Target, a DUF1027 domain-containing protein from Bacillota (possibly a single domain of it): MIVSRYRYQVVKTHLVEFDEELFYQKLTEILEKYDVIVGDFSGGQLRLKGFYYNERKNVPLDLKCVTIPEYIAEYCAYGCPYYVVEKIVPKQHSEEWTTSKK

Starting binder, a nanobody (VHH): QVQLVESGGGLVQAGGSLRLSCAASGFTFSKALMWWYRQAPGKEREWVAAIDTGTGDTWYADSVKGRFTISRDNAKNTVYLQMNSLKPEDTAVYYCNVAIVKNRIDAERYWGQGTQVTVSA

A model of the two together, with the target as the first chain:
């Protein structure tokens, strides 16, 4: 899929730069439901896995962002290239929600 | 200083019970995800139970479902693991681990020193 309903912001990279074109080639509608996507190259090709924000209630433990290190340790060889990207969604306007410092 | 101190381990016969405690300090206890892990001799460390101290959600590995119960006491900053119907296969060093939530995505991870559980046939 060349065009997605969403844009993604890089949160972290490890041993690889974010290849946006390749990411959108692999992105699926099912993956777009998640808050965060990890892309790894453990098998030599890009694999994507979706995760939910840490504060989400009633989600599987292995899909919370806090467990990304376990996912990488289990499925990526030592030194495996990967990146973490966050889905950007339109915000409802509220100054109370955005008054945090940088 | 983040500190996790496990206690309650020991020797028990198969079919018996133990309760482990993980006393925590140095962070906001109600904004954490806490695990019990175990590592048997010659095996990789594996998680067995987890609790979100904020939401109260709990999770269990298939190997312990129905036998182990994770719980918390926010007033004492303590997480418990009640282990019932213990089997020799449960013999391991049990570790407490915390993920202290920094934001929606990030967390810092800390380990305790572990407590030995030995289940005799």
């Amino acid at each position: 899929m060349i065009v997605s309903r969403y844009r993604y912001q890089v949160v972290k990279t490890h041993l690889v730069e974010f290849d946006e074109e390749l990411f959108y080639q692999k992105l699926t509608e099912i993956l777009e439901k998640y808050d965060v996507i990890v892309g790894d190259f453990s098998g030599g090709q890009l694999r994507l896995k979706g995760f939910y924000y840490n504060e989400r209630k009633n989600v599987p433990l292995d899909l919370k962002c806090v467990t990304i290190p376990e996912y990488i340790a289990e499925y990526c060889a030592y030194g495996c290239p990967y990146y973490v990207v966050e889905k950007i969604v339109p915000k409802q306007h509220s100054e109370e929600w955005t008054t945090s410092k940088k | 200083q983040v500190q996790l101190v496990e206690s309650g381990g020991g020797l028990v016969q198969a079919g018996g019970s133990l309760r482990l405690s993980c006393a925590a300090s140095g962070f906001t206890f109600s904004k954490a995800l806490m695990w019990w892990y175990r590592q048997a001799p010659g095996k990789e460390r594996e998680w067995v139970a987890a609790i979100d101290t904020g939401t109260g959600d709990t999770w269990y590995a298939d190997s312990v479902k129905g036998r182990f119960t994770i719980s918390r006491d926010n007033a004492k900053n303590t997480v418990y693991l009640q282990m019932n119907s213990l089997k020799p296969e449960d013999t391991a060093v049990y570790y407490c681990n915390v993920a202290i939530v920094k934001n929606r995505i990030d967390a810092e991870r800390y380990w305790g020193q572990g407590t030995q559980v030995t289940v005799s046939a």

The site centers on the target's loop residues Y53, N54, R56 through L61, and K64. Beside them lie C65, V66 and E70 in helices, and V11, V36 and E86 in strands. The nanobody begins with CDR1 against L61 and V66, CDR2 near K57, N58 and K64, and CDR3 running past N54 toward E70. Residues are numbered sequentially along each chain, without an antibody numbering scheme.

All structures and binding effects here are computational predictions, and none has been measured. Every replacement is made in the binder, and each design is compared with the reference, the best design up to that point.

## A99F

Is A99F better, worse or the same as the reference for binding the target?

Prediction: Worse. A99, in CDR3, only grazes the target's V66. Phenylalanine packs against that valine, but the binder's framework residue Y37 loses its hydrogen bond to target E70. The ring may be too bulky to fit without disturbing its neighbors.

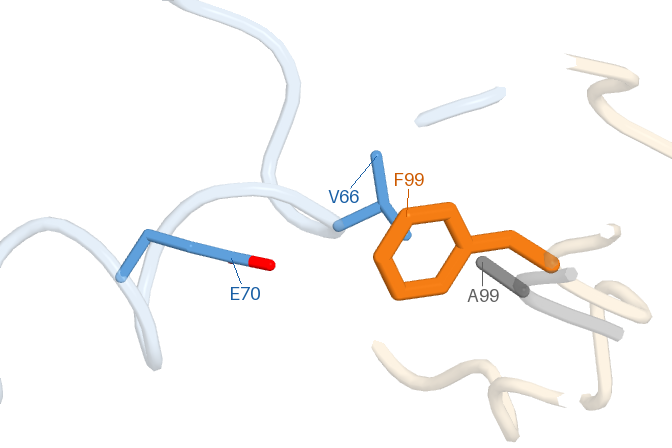
A99F beside V66 and E70, with the old side chain in gray, the new one in orange and target residues in blue. Dashes in these pictures mark polar contacts in a single prediction; the description keeps to bonds found in a majority of the models.

## D106F/R109Q

Is the CDR3 pair D106F/R109Q a gain, a loss or neutral for binding?

Prediction: A loss. Position 106 goes from brushing target N54 to packing on target V11 and K12. Meanwhile, glutamine gives up R109's salt bridge to target E70 and its hydrogen bond to the V66 backbone. The new packing may not repay those losses, though neither replacement is tested alone.

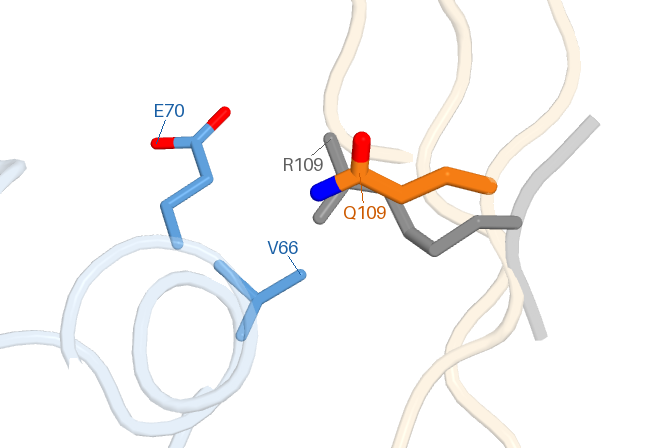
R109Q with target V66 and E70.

## R104T

Is binding lost with R104T?

Prediction: Yes, it declines. R104, in CDR3, lies against target Y53 and E55, makes a salt bridge with E55 and hydrogen-bonds to N54 through its backbone. The threonine design cannot be placed reliably, so its contacts are unknown. A short, branched side chain may lack the reach this spot needs.

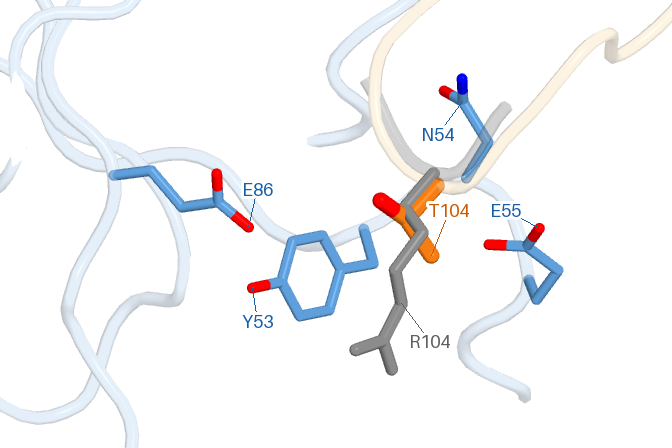
R104T with target Y53, N54, E55 and E86.

## N103L

If N103L were built, would it beat the reference?

Prediction: Probably not; it would fall short. The backbone of N103, in CDR3, hydrogen-bonds to target N54, which leucine hardly reaches. Since leucine has the same backbone atoms, asparagine may matter for the shape it gives the loop.

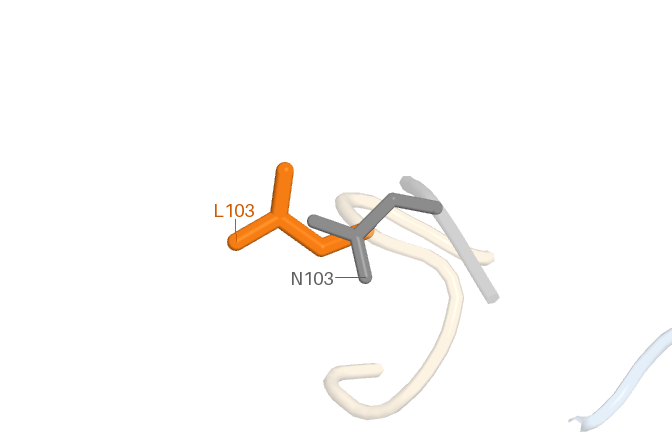
N103L, with no target residue close enough to draw.

## I105L/A107T

Does I105L/A107T enhance binding?

Prediction: No, it reduces binding sharply. In CDR3, I105 nestles among target V36, Y53, C65 and E86 while its backbone bonds to N54, and A107 rests on target V66. No dependable pose emerges for the new design. Shifting a branch at 105 or adding bulk at 107 could each spoil a close fit.

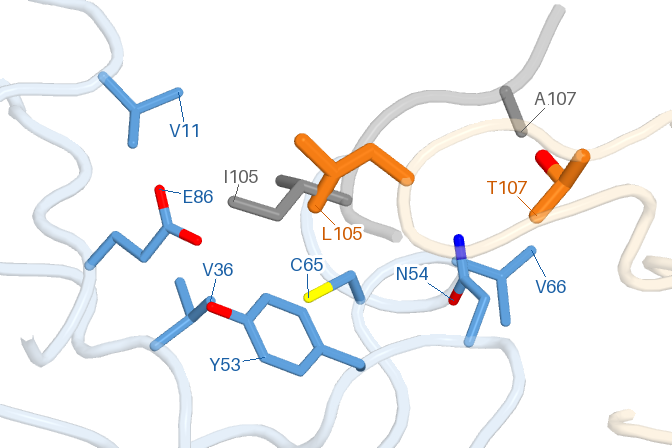
I105L/A107T with target V11, V36, Y53, N54, C65, V66 and E86.

## K31R/T55S

How does K31R/T55S compare with the reference: better, worse or the same?

Prediction: Better. Position 31, in CDR1, makes no lasting target contact as lysine or arginine. In CDR2, serine gives up T55's packing on target K57, and that lysine now forms a salt bridge with binder D52 and a hydrogen bond with binder T53. Removing a methyl group may let K57 reach these polar partners, although K31R could also contribute. This design becomes the reference.

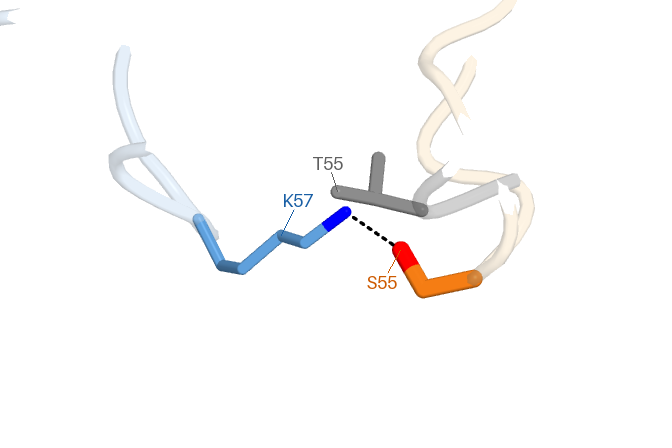
T55S with target K57.

## D57G/N103F

Would you label D57G/N103F a gain, a loss or neutral?

Prediction: A large loss. Binder D57, in CDR2, hydrogen-bonds to the backbone of target N58, and N103 bonds to target N54. Neither replacement keeps a steady contact, and the binder shifts. Its R104 leaves target E55 for E86, and its I105 loses the backbone bond to N54. Removing polar anchors from both loops together may be what unsettles the pose.

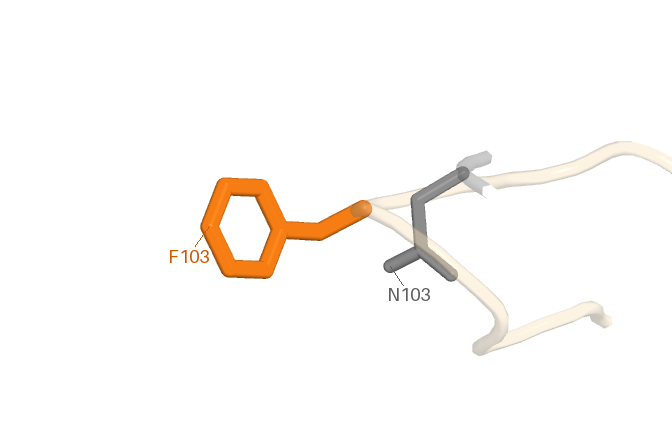
N103F with the old binder laid onto the new pose and no target residue near enough to draw.

## S55V

Does S55V cost the binder any binding?

Prediction: Yes, binding declines. Valine packs on target K57, where serine has no steady contact, and binder L33 gains packing on target V66. However, binder D52 and T53 lose their bonds to K57, and Y37 loses its bond to target E70. Valine is branched like the original threonine, which suggests that both keep K57 from better partners.

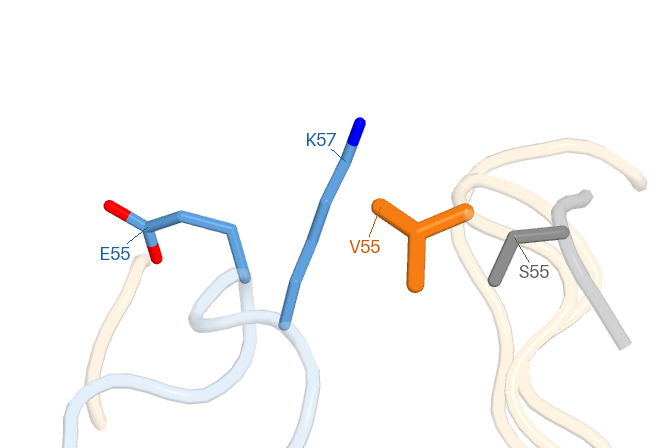
S55V with target E55 and K57.

## R104H

Assuming R104H were made, would it outdo the reference?

Prediction: Probably not; they would be even. Histidine keeps arginine's packing on target Y53 and E55 and the backbone bonds to N54, while the salt bridge to E55 becomes a hydrogen bond. Given the threonine result, a sizable polar side chain seems more important here than a full positive charge. R104 stays.

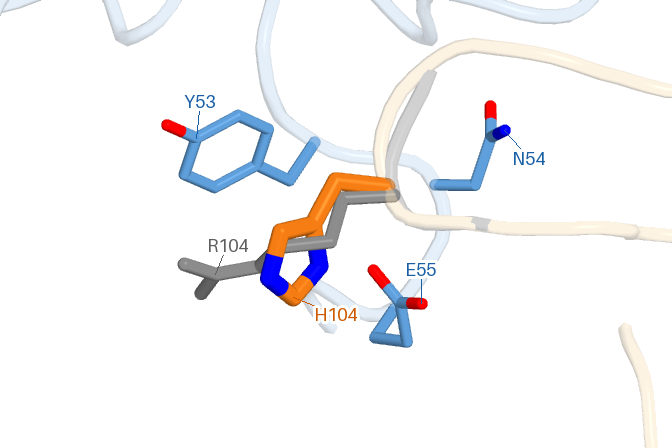
R104H with target Y53, N54 and E55.

## A99K

Does A99K strengthen binding?

Prediction: No, it weakens binding greatly. Alanine sits at the edge of target V66, and the lysine design has no trustworthy pose from which to read contacts. With both phenylalanine and lysine faring poorly, space at 99 is probably limited, and a charge beside the valine may add a further penalty.

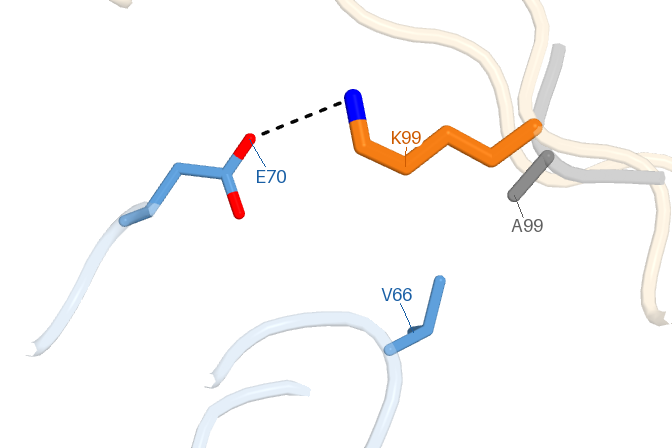
A99K with target V66 and E70.

## W35Y

Is W35Y better than the reference, worse or the same?

Prediction: Better. W35, in CDR1, packs on target L61 and V66, whereas tyrosine packs only on L61. The smaller ring may sit more comfortably against the leucine, but the contacts alone do not explain the gain. Y35 joins R31 and S55 in the reference.

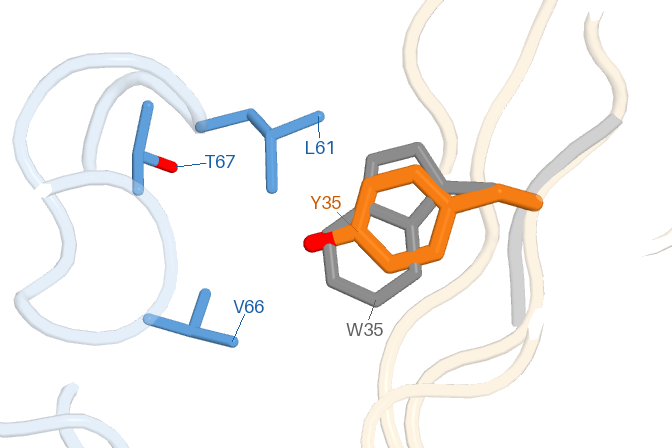
W35Y with target L61, V66 and T67.

## D52N/I105L

Gain, loss or neutral: where does D52N/I105L land?

Prediction: A large loss. Binder D52, in CDR2, makes salt bridges with target K57 and K64, which uncharged asparagine only skims. At 105, leucine keeps target V11, Y53 and the N54 bond but loses V36, C65 and E86. Binder T53 also lets go of K57, and R104 moves from target E55 to E86. Either the missing charge or the looser packing could drive the decline.

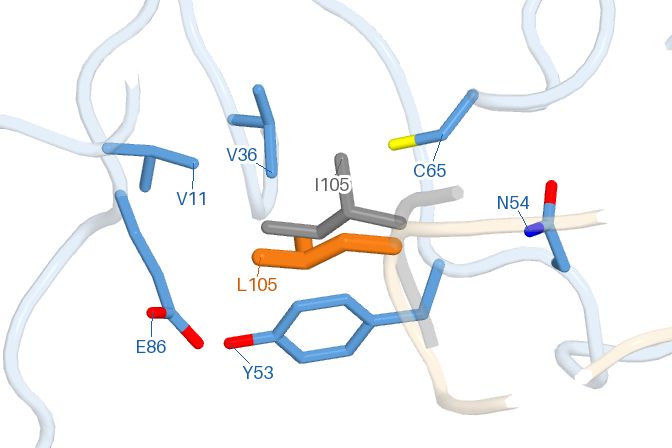
I105L with target V11, V36, Y53, N54, C65 and E86.

## I105H

Is binding lost with I105H?

Prediction: Yes, it declines steeply. Histidine keeps only target V11 and C65, losing isoleucine's contacts with V36, Y53 and E86 and the backbone bond to N54. This design isolates position 105, and it suggests that a flat, polar ring suits the largely hydrophobic pocket poorly. The leucine designs hint that shape matters too.

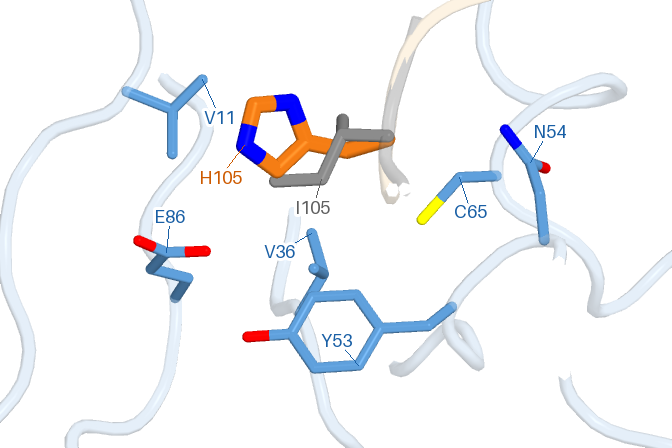
I105H with target V11, V36, Y53, N54, C65 and E86.

## D52N/R109H

If built, would D52N/R109H beat the reference?

Prediction: Probably not; it would fall far short. In the reference, binder D52 pairs with target K57 and K64, and binder R109 with target E70. The new design's placement is too uncertain to interpret. Asparagine is neutral and histidine mostly so, which probably weakens charge pairing in both loops.

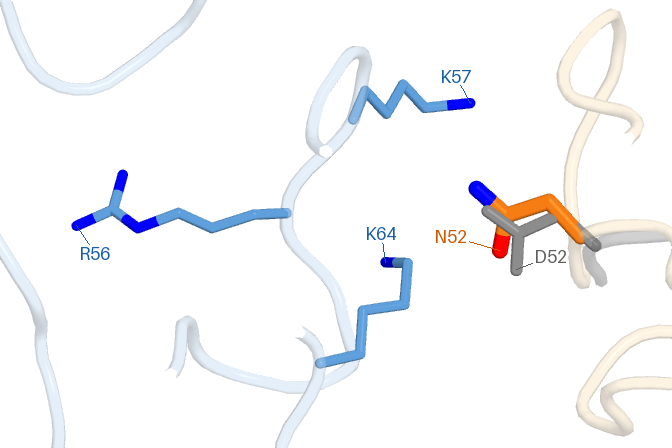
D52N with target R56, K57 and K64.

## D106N/R109A

Does D106N/R109A improve binding?

Prediction: No, it reduces binding substantially. Position 106 makes only glancing contact with target N54, as aspartate or asparagine. Alanine at 109 loses the salt bridge to target E70 and leaves no steady contact. That bridge is the likelier cause, but D106N also removes a charge and cannot be ruled out.

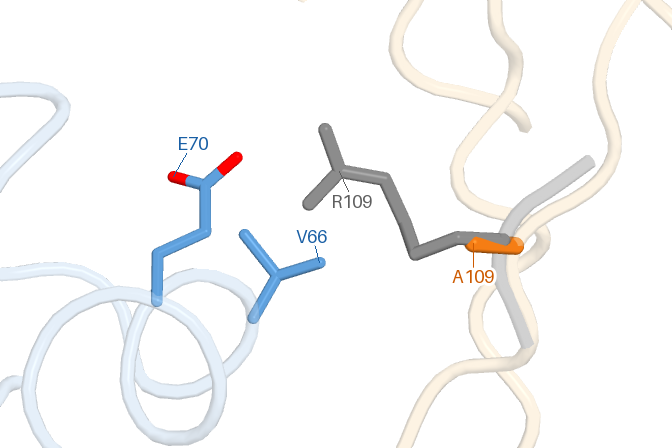
R109A with target V66 and E70.

## V101F

Is V101F better, worse or the same for binding?

Prediction: Better. V101, in CDR3, packs on target N54, and phenylalanine extends that packing to V66. New backbone hydrogen bonds link binder T53 to target K57 and binder D106 to N54. Binder R104 switches its salt bridge from target E55 to E86, and Y37 loses its bond to E70. The ring may help seat the loop by spanning N54 and V66. F101 is carried into the reference.

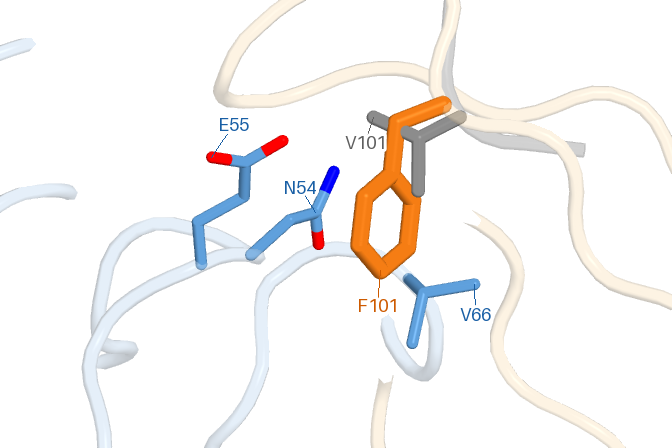
V101F with target N54, E55 and V66.

## T53Y

Does T53Y count as a gain, a loss or neutral?

Prediction: Neutral. Binder T53, in CDR2, hydrogen-bonds to target K57 through its side chain and backbone, while tyrosine only brushes E55 and K57. Binder I105 also loses its packing on target E86, and D106 its bond to N54. The contacts do not explain why these losses are tolerated. T53 stays.

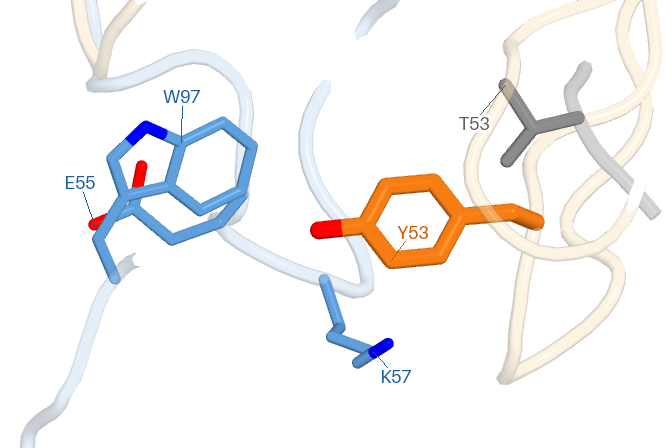
T53Y with target E55, K57 and W97.

## F101I

Is any binding lost with F101I?

Prediction: No, it is about preserved. Isoleucine keeps the packing on target N54 but drops V66. Binder R104 returns from target E86 to E55, and D106 loses its bond to N54. The ring's extra contacts therefore look dispensable, and what helps may simply be a hydrophobic side chain larger than valine. F101 stays.

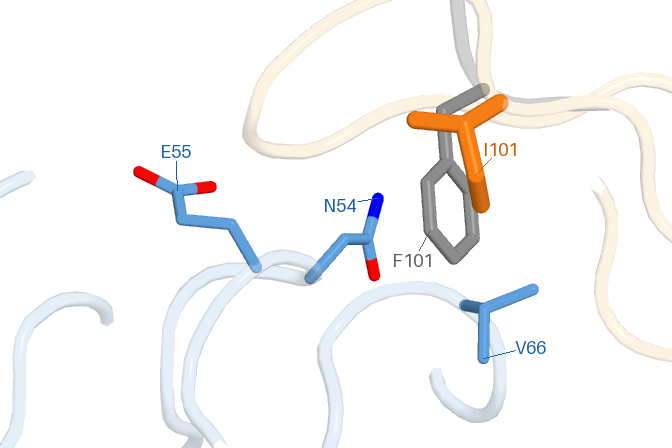
F101I with target N54, E55 and V66.

## What this target wants

The best design overall is K31R/W35Y/T55S/V101F. It has a confidently modelled interface and is predicted to bind far better than the starting nanobody.

Final sequence: QVQLVESGGGLVQAGGSLRLSCAASGFTFSRALMYWYRQAPGKEREWVAAIDTGSGDTWYADSVKGRFTISRDNAKNTVYLQMNSLKPEDTAVYYCNVAIFKNRIDAERYWGQGTQVTVSA

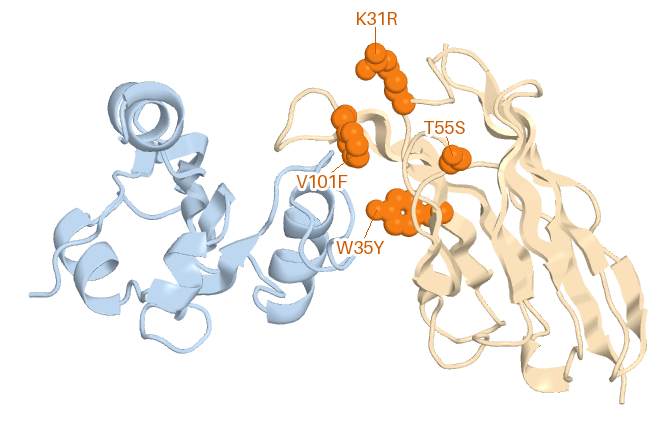
The final complex, with the target in pale blue, the binder in pale orange and the side chains that differ from the start as orange spheres.

In CDR3, the predictions favor backbone hydrogen bonds to target N54 and an isoleucine at 105 to fill the pocket of target V11, V36, Y53, C65 and E86. Around that anchor, they favor phenylalanine or isoleucine at 101, asparagine at 103, and arginine or histidine at 104.

They also favor complementary charges, with binder D52 facing target K57 and K64, and binder R109 facing target E70, although that evidence comes from paired replacements. Serine at 55 appears to leave K57 room to pair. Target L61 is covered by the binder's aromatic Y35, W47 and W59, with tyrosine preferred to tryptophan at 35.

The predictions argue against large side chains at 99, branched ones at 55, leucine at 103, threonine at 104 and histidine at 105. They also caution against stripping the charges from 52 and 109. Extra packing is no guarantee of better predicted binding here, especially when it displaces polar contacts that are already in place.